# Shaping a minibinder for the UPF0225 protein ACH61_02400

Our starting design is a 72-residue minibinder that rests its second and third helices against the target, UPF0225 protein ACH61_02400. Every structure and binding change here comes from computation, with nothing measured in the lab.

Target sequence: MHTRAPPRSAGRSRSACHTERMHPADSCPCGSRRHYADCCRPAHLGEEPSPTAERLMRSRFSANVLGSAPYLLASWHPSTRPSRIDLDDDVRWRRLQIVDTVGGGEGDEEGLVEFRASYHSPAGAGLVHERSRFVRETGRWLYLDGEMLGDGS

Starting binder: QPVENLSPEEFMAAVRRLREEIERFEREHPSANEFALTVAQFAVESLLAGDRDPDVLEMYMESFERLKAQYQ

Structure prediction before any mutation:
């Protein structure tokens, strides 16, 4: 007896990094209005490091949209990285808004990115409002952790 | 044959082969693009854990070939 919905809902889509859901020529989910192939896809493949904390944040939002746990893990600082990431297939991320940044530029070693990310789920529309910390190590930005802001229901 | 036409057993064998090639490459090129290898390693682990996505396998196989081409 299953304790969940029928097989399509094993708690994730079919792949952690799904080109089936996003063609390279589609607009990048990060909101840049560039094609995915020319925006976040090179970052997701590890071929081009993100030059700023904001760019990393955008690439991580795109990875959430596409269900890419491998990229989320790889771009997470090892000191705070979880052993696994369980992406929820029932959450459909809609839009990322970068609210503010502090540091995180090409010449910086640390950065903060405050963002709002909207989504839909079976429970209705929702919003994540977070301030995320980023550090640069060996020339590469990594996600460290985040603080939920104004998390009223 | 295309990755999408592989049997489940053939698919998993291809994933294990990719893992072995990445591990060998990392030993032979310790200063190579560490991040690209890290992403590919996490992707291989996801595929081994049962996330059988032919597009993901093909994507990282192609990415790894591009990485290798940068080294002699």
């Amino acid at each position: 007896m299953h304790t969940r919905a029928p097989p399509r809902s094993a708690g994730r889509s079919r792949s952690a990094c799904h080109t089936e859901r996003m063609h390279p020529a589609d607009s990048c989910p990060c909101g840049s209005r560039r094609h995915y192939a020319d925006c976040c896809r090179p970052a997701h493949l590890g071929e081009e490091p993100s030059p700023t904390a904001e760019r990393l944040m955008r690439s991580r939002f795109s990875a959430n949209v596409l269900g890419s746990a491998p990229y989320l893990l790889a771009s997470w600082h090892p000191s705070t990285r979880p052993s696994r990431i369980d992406l929820d297939d029932d959450v459909r991320w809609r839009r990322l808004q970068i609210v503010d940044t502090v540091g995180g530029g090409e010449g910086d070693e640390e950065g903060l990115v405050e963002f709002r990310a909207s989504y839909h789920s079976p429970a209705g529309a929702g919003l994540v409002h977070e301030r995320s910390r980023f550090v640069r190590e060996t020339g590469r930005w990594l996600y460290l952790d985040g603080e939920m802001l104004g998390d009223g229901s | 044959q295309p990755v999408e036409n592989l049997s489940p057993e053939e698919f998993m064998a291809a994933v294990r082969r990719l893992r072995e090639e990445i591990e060998r490459f990392e030993r032979e090129h310790p200063s190579a693009n560490e991040f690209a290898l890290t992403v590919a390693q996490f992707a291989v682990e996801s595929l081994l854990a049962g996330d059988r996505d032919p597009d993901v396998l093909e994507m990282y196989m192609e990415s790894f070939e591009r990485l290798k081409a940068q080294y002699q």

Along the binder's second helix, Phe35 lies against target Gly46, Tyr71, Ala74, Ser75 and Arg140, while Phe42 settles among target Pro70, Leu73, Ala74 and Arg81. From the third helix, Met59 and Tyr60 lean on target Leu45, and Ser63 and Arg66 make polar contacts with target Glu47. Each round makes swaps in the parent, the best binder so far, and is judged against it.

1. If the binder carried valine in place of Phe42, would it bind more strongly? No, predicted binding is far weaker. The parent's ring fills a largely nonpolar patch formed by target Pro70, Leu73, Ala74 and Arg81, and with valine no reliable placement of the binder emerges. The short, branched side chain probably cannot span that patch.

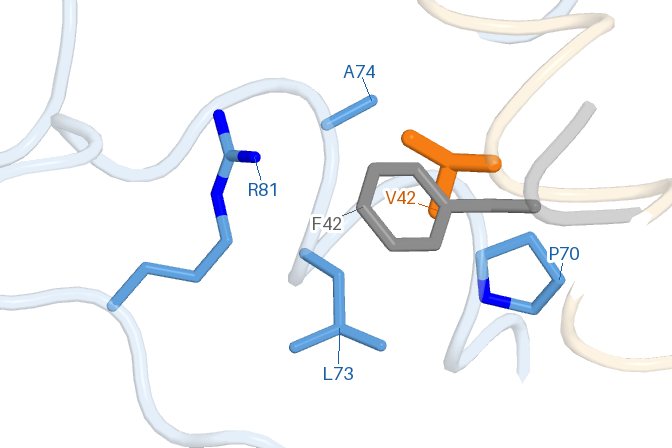
Valine (orange) in place of Phe42 (gray), with target Pro70, Leu73, Ala74 and Arg81 (blue). The close-ups each come from a single predicted structure, whose polar contacts are dashed; the text follows the consensus of the predictions, so the two can differ.

2. Does tyrosine in place of Phe35 strengthen the binder's hold? No, modelled binding stays roughly where it was. Tyrosine keeps the contacts with target Gly46 and Arg140 and hydrogen bonds to the backbone of Ala74, but leaves Tyr71 and Ser75 as the binder shifts. These changes may cancel, and the parent stays.

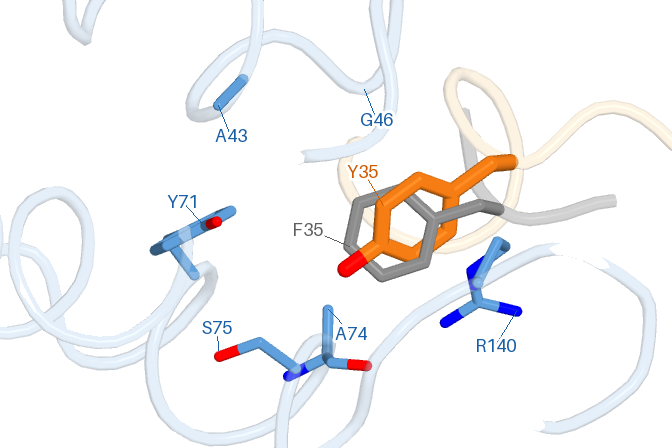
Tyrosine in place of Phe35, with target Gly46, Tyr71, Ala74, Ser75 and Arg140.

3. Is affinity gained or lost with tryptophan in place of Phe35, methionine in place of Ala36, isoleucine in place of Ser46 and lysine in place of Val56? Predicted affinity falls. On the second helix, Trp35 and Met36 add hydrogen bonds to the target backbone, and Ile46 meets target Ala69 and Pro70. On the third, Lys56 gives up valine's contact with target Cys17. The mostly richer contacts do not explain the loss.

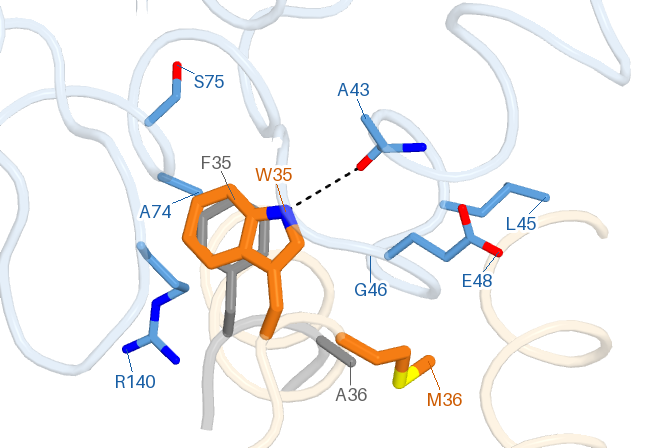
Tryptophan in place of Phe35 and methionine in place of Ala36, with target Ala43, Gly46, Ala74 and Arg140.

4. Would binding tighten with valine in place of Phe42 and glutamate in place of Asp51? No, it is predicted to weaken sharply. Asp51 sits in a binder loop with no lasting target contact, and the variant cannot be placed with confidence. Valine alone does the same in round 1, so the missing ring is likely explanation enough.

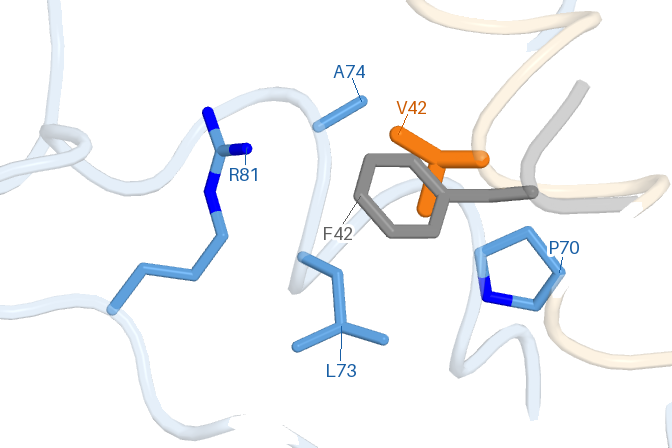
Valine in place of Phe42, with target Pro70, Leu73, Ala74 and Arg81.

5. Does the hold improve with aspartate in place of Asn33, isoleucine in place of Phe42, histidine in place of Asp53 and aspartate in place of Tyr60? No, computed binding is much weaker. The binder shifts, and Ile42 lacks the ring's contact with target Arg81. Loop residue Asp33 loses the hydrogen bond to target Gly46, Asp60 trades target His44 and Leu45 for Ser68 and Pro70, and loop residue His53 finds no steady partner. No single swap can take the blame.

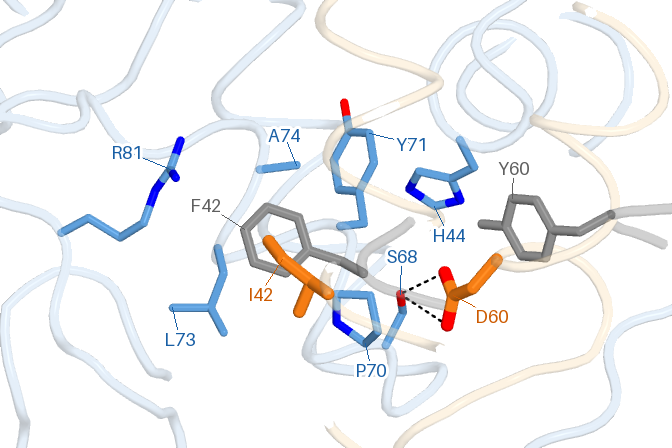
Isoleucine in place of Phe42 and aspartate in place of Tyr60, with target His44, Ser68, Pro70 and Arg81.

6. Which way does affinity go with arginine in place of Phe42, glycine in place of Ala43, glutamate in place of Tyr60 and isoleucine in place of Arg66? It drops steeply in the prediction, leaving no trustworthy arrangement to inspect. The swaps remove side chains that meet target Pro70 and Leu45, along with a salt bridge to target Glu47. Putting charges against nonpolar surface is plausibly costly, and glycine may loosen the second helix.

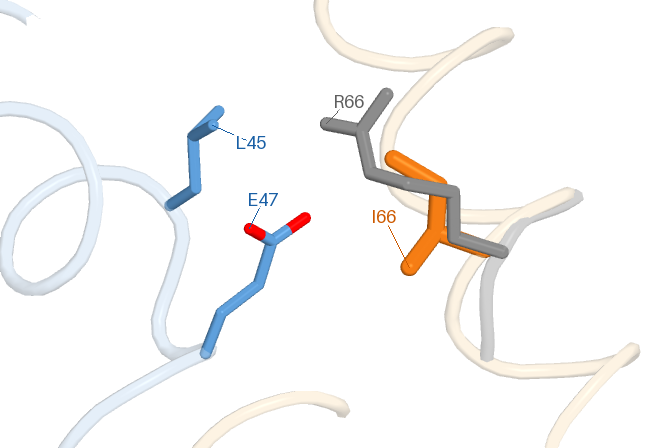
Isoleucine in place of Arg66, laid onto the parent's pose, with target Leu45 and Glu47.

7. If the binder had glutamate in place of Phe35 and leucine in place of Val39, would binding strengthen? No, it is expected to stay about the same. Glu35 gives up much of the ring's packing but forms a salt bridge with target Arg140, while Leu39, a turn along the helix, reaches target Tyr71 as well as Ala74. The binder shifts, and the gains may simply offset the losses.

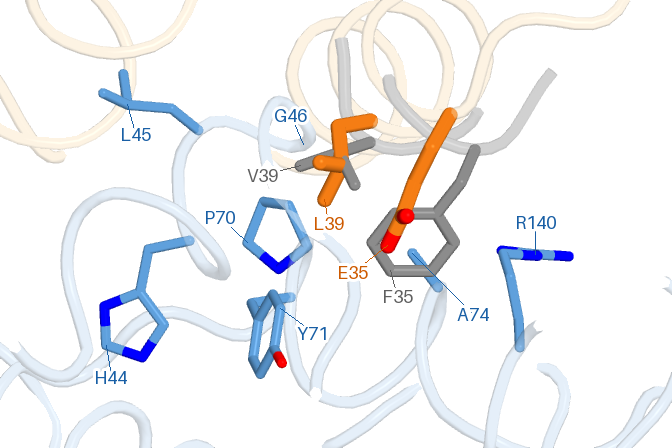
Glutamate in place of Phe35 and leucine in place of Val39, with target Gly46, Tyr71, Ala74 and Arg140.

8. Does proline in place of Glu34 firm up the grip? Yes, predicted binding strengthens, and this variant becomes the parent. Neither residue touches the target steadily, though neighboring Phe35 exchanges target Ala74 and Ser75 for Pro49. The contacts offer no clear reason. Proline often suits the start of a helix, so it may steady the second helix here.

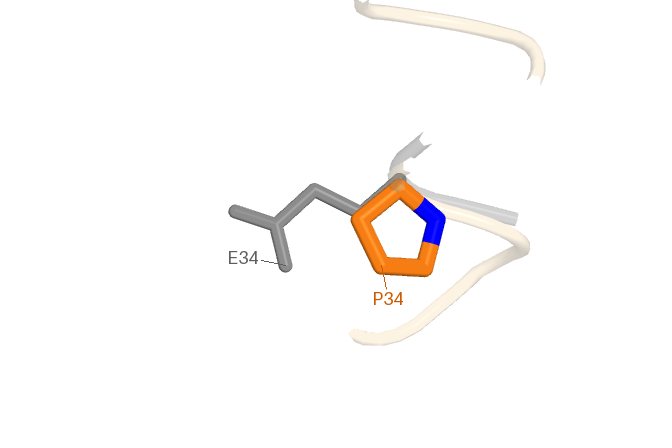
Proline in place of Glu34, with no target residue close enough to draw.

9. Do we gain or lose affinity with methionine in place of Phe35, asparagine in place of Ala36, leucine in place of Asp51 and lysine in place of Arg52? The computed loss is large. Met35 still meets target Gly46 and Arg140, and Asn36 adds a backbone hydrogen bond to that glycine. In the binder's loop, Leu51 reaches target Ser15, while position 52 remains free. Nothing in these contacts accounts for such a fall.

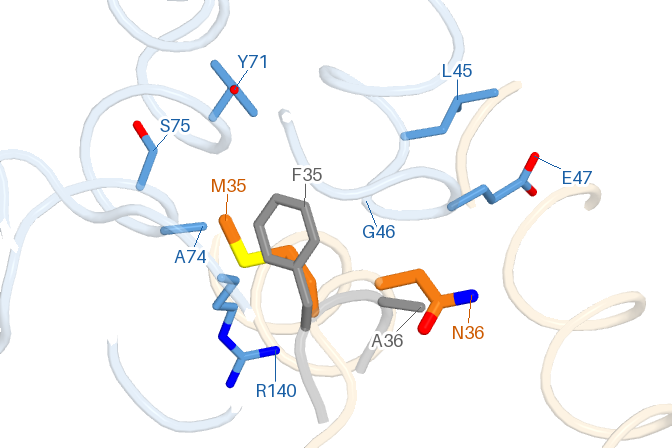
Methionine in place of Phe35 and asparagine in place of Ala36, with target Gly46, Ala74, Ser75 and Arg140.

10. Would serine in place of Phe42 make binding stronger? No, modelled binding is far weaker. Serine touches target Pro70 and hydrogen bonds to its backbone, but loses Leu73, Ala74 and Arg81. As with valine, a small side chain seems unable to replace the ring's broad surface, even with a hydrogen bond added.

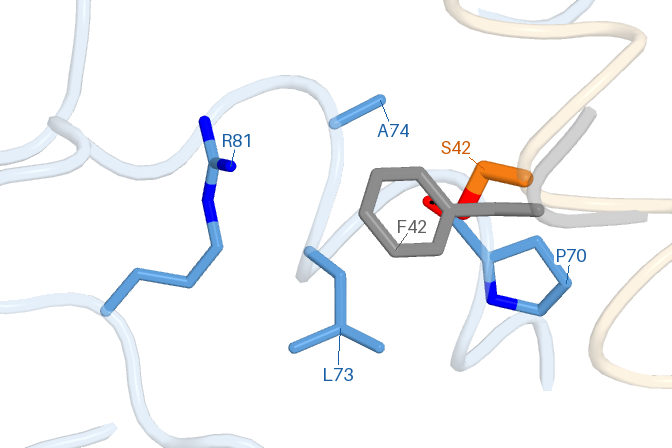
Serine in place of Phe42, with target Pro70, Leu73, Ala74 and Arg81.

11. Does methionine in place of Arg52 help the binder hold on? No, predicted binding hardly moves, and the swap is set aside. Neither side chain at this loop position keeps in contact with the target, which may be why removing the charge matters so little.

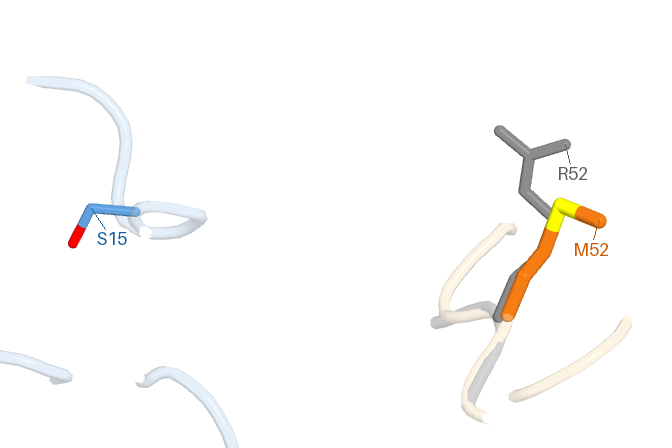
Methionine in place of Arg52, with target Ser15.

12. Does affinity rise or fall with methionine in place of Ser63? Neither, as computed affinity is about unchanged. Serine touches target Leu45 and hydrogen bonds to Glu47, whereas methionine rests against both. The hydrogen bond appears replaceable, but the parent stays as it is.

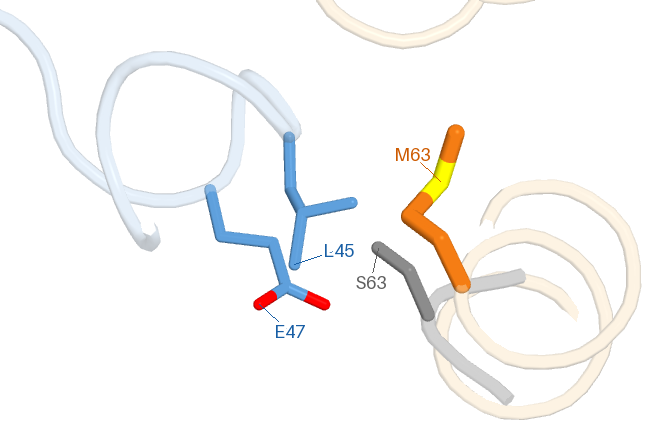
Methionine in place of Ser63, with target Leu45 and Glu47.

13. Would the binder bind more tightly with glutamate in place of each of Asp51, Asp55 and Met59, and alanine in place of Ser63? Yes, predicted binding improves, and all four swaps pass into the parent. Glu55 forms a salt bridge with target Arg21, which aspartate only grazes, and Glu59 replaces methionine's packing with a salt bridge to target Arg41. Glu51 meets target Ser15, while Ala63 gives up the hydrogen bond to target Glu47. Pairing long acidic side chains with arginines is a plausible reason, though the credit belongs to the set.

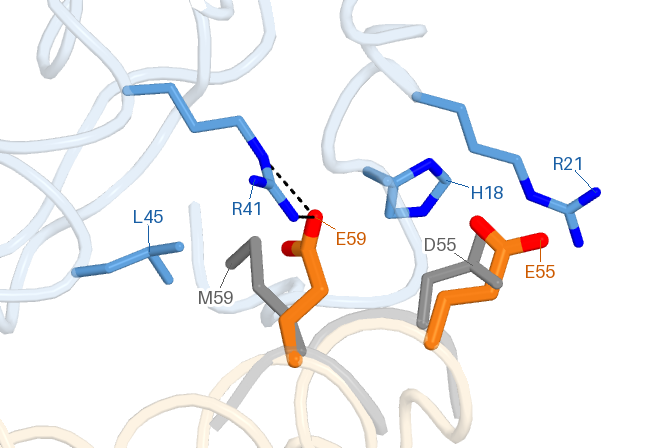
Glutamate in place of both Met59 and Asp55, with target His18, Arg21, Arg41 and Leu45.

14. Does aspartate in place of Val56 strengthen the hold? No, modelled binding stays level, so valine remains. Valine has no steady partner in this parent, while aspartate forms a salt bridge with target Arg21. The parent's Glu55 already pairs with that arginine, so another acid may add little.

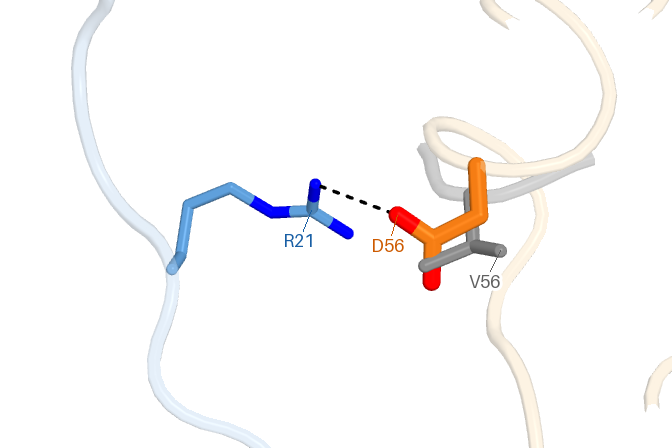
Aspartate in place of Val56, with target Arg21.

15. Is affinity gained or lost with alanine in place of Phe35? Neither, by the prediction, and the parent keeps its ring. Phenylalanine here spreads over target Ala43, Gly46, Glu48, Pro49, Tyr71 and Arg140, while alanine reaches only Gly46. New packing by binder Ala36, Val39 and Ala43 may compensate. A residue with many neighbors need not be essential.

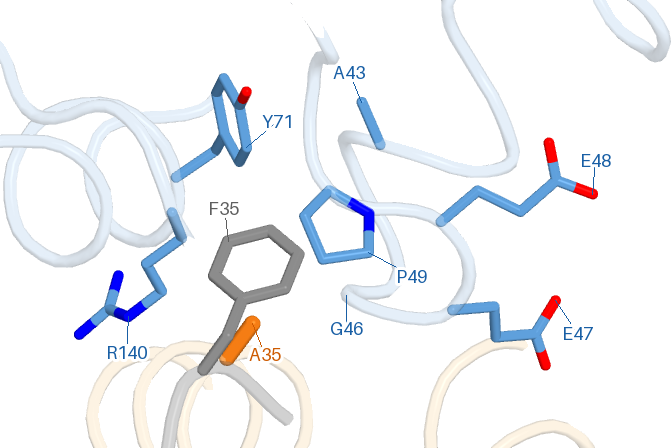
Alanine in place of Phe35, with target Ala43, Gly46, Glu48, Pro49, Tyr71 and Arg140.

16. If the binder carried methionine in place of both Ser46 and Arg52, would binding get stronger? Yes, it is predicted to strengthen, and both swaps are kept. Met46 extends serine's contact with target Pro70 to Ala69, and as the binder shifts, Met52 reaches Pro70 from a previously idle position. The flexible, nonpolar chains may together cover more of this patch. Met52 alone makes little difference in round 11, but that is on another parent, so Met46 cannot claim sole credit.

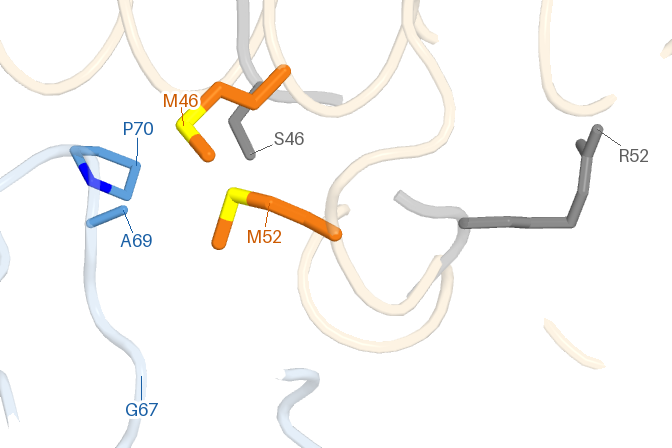
Methionine in place of both Ser46 and Arg52, with target Gly67, Ala69 and Pro70.

The design from round 16 is the best overall, with a confidently modelled interface and far better predicted binding than the start. It carries Pro34, Met46, Glu51, Met52, Glu55, Glu59 and Ala63.

Final binder: QPVENLSPEEFMAAVRRLREEIERFEREHPSANPFALTVAQFAVEMLLAGEMDPEVLEEYMEAFERLKAQYQ

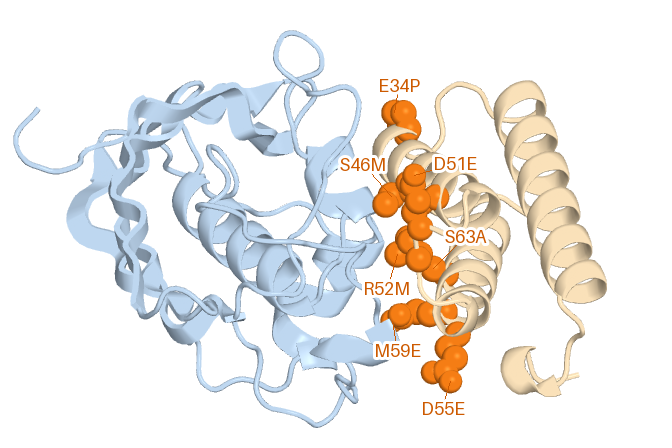
The final complex, with the target pale blue, the binder pale orange and the side chains that differ from the start as orange spheres.

So what does this target want from a binder? Above all, the predictions favor phenylalanine at binder position 42, against target Pro70, Leu73, Ala74 and Arg81. They also favor methionines together at binder positions 46 and 52, around target Pro70, and proline at 34, near the start of the second helix.

On the third helix, the favored design pairs Glu59 with target Arg41 and Arg66 with target Glu47, and rests Tyr60 and Ala63 on target Leu45. The binder's added glutamates are supported only as a group with Ala63. In the final complex, Glu51 pairs with target Arg84, and Glu55 no longer shows its salt bridge.

The predictions argue most clearly against shrinking binder Phe42. Acids at binder position 60 and larger residues at 36 appear only in losing combinations, so they deserve caution, though their own effects are unknown. Position 35 tolerates both tyrosine and alanine, and an extra hydrogen bond or salt bridge is by itself no promise of stronger predicted binding.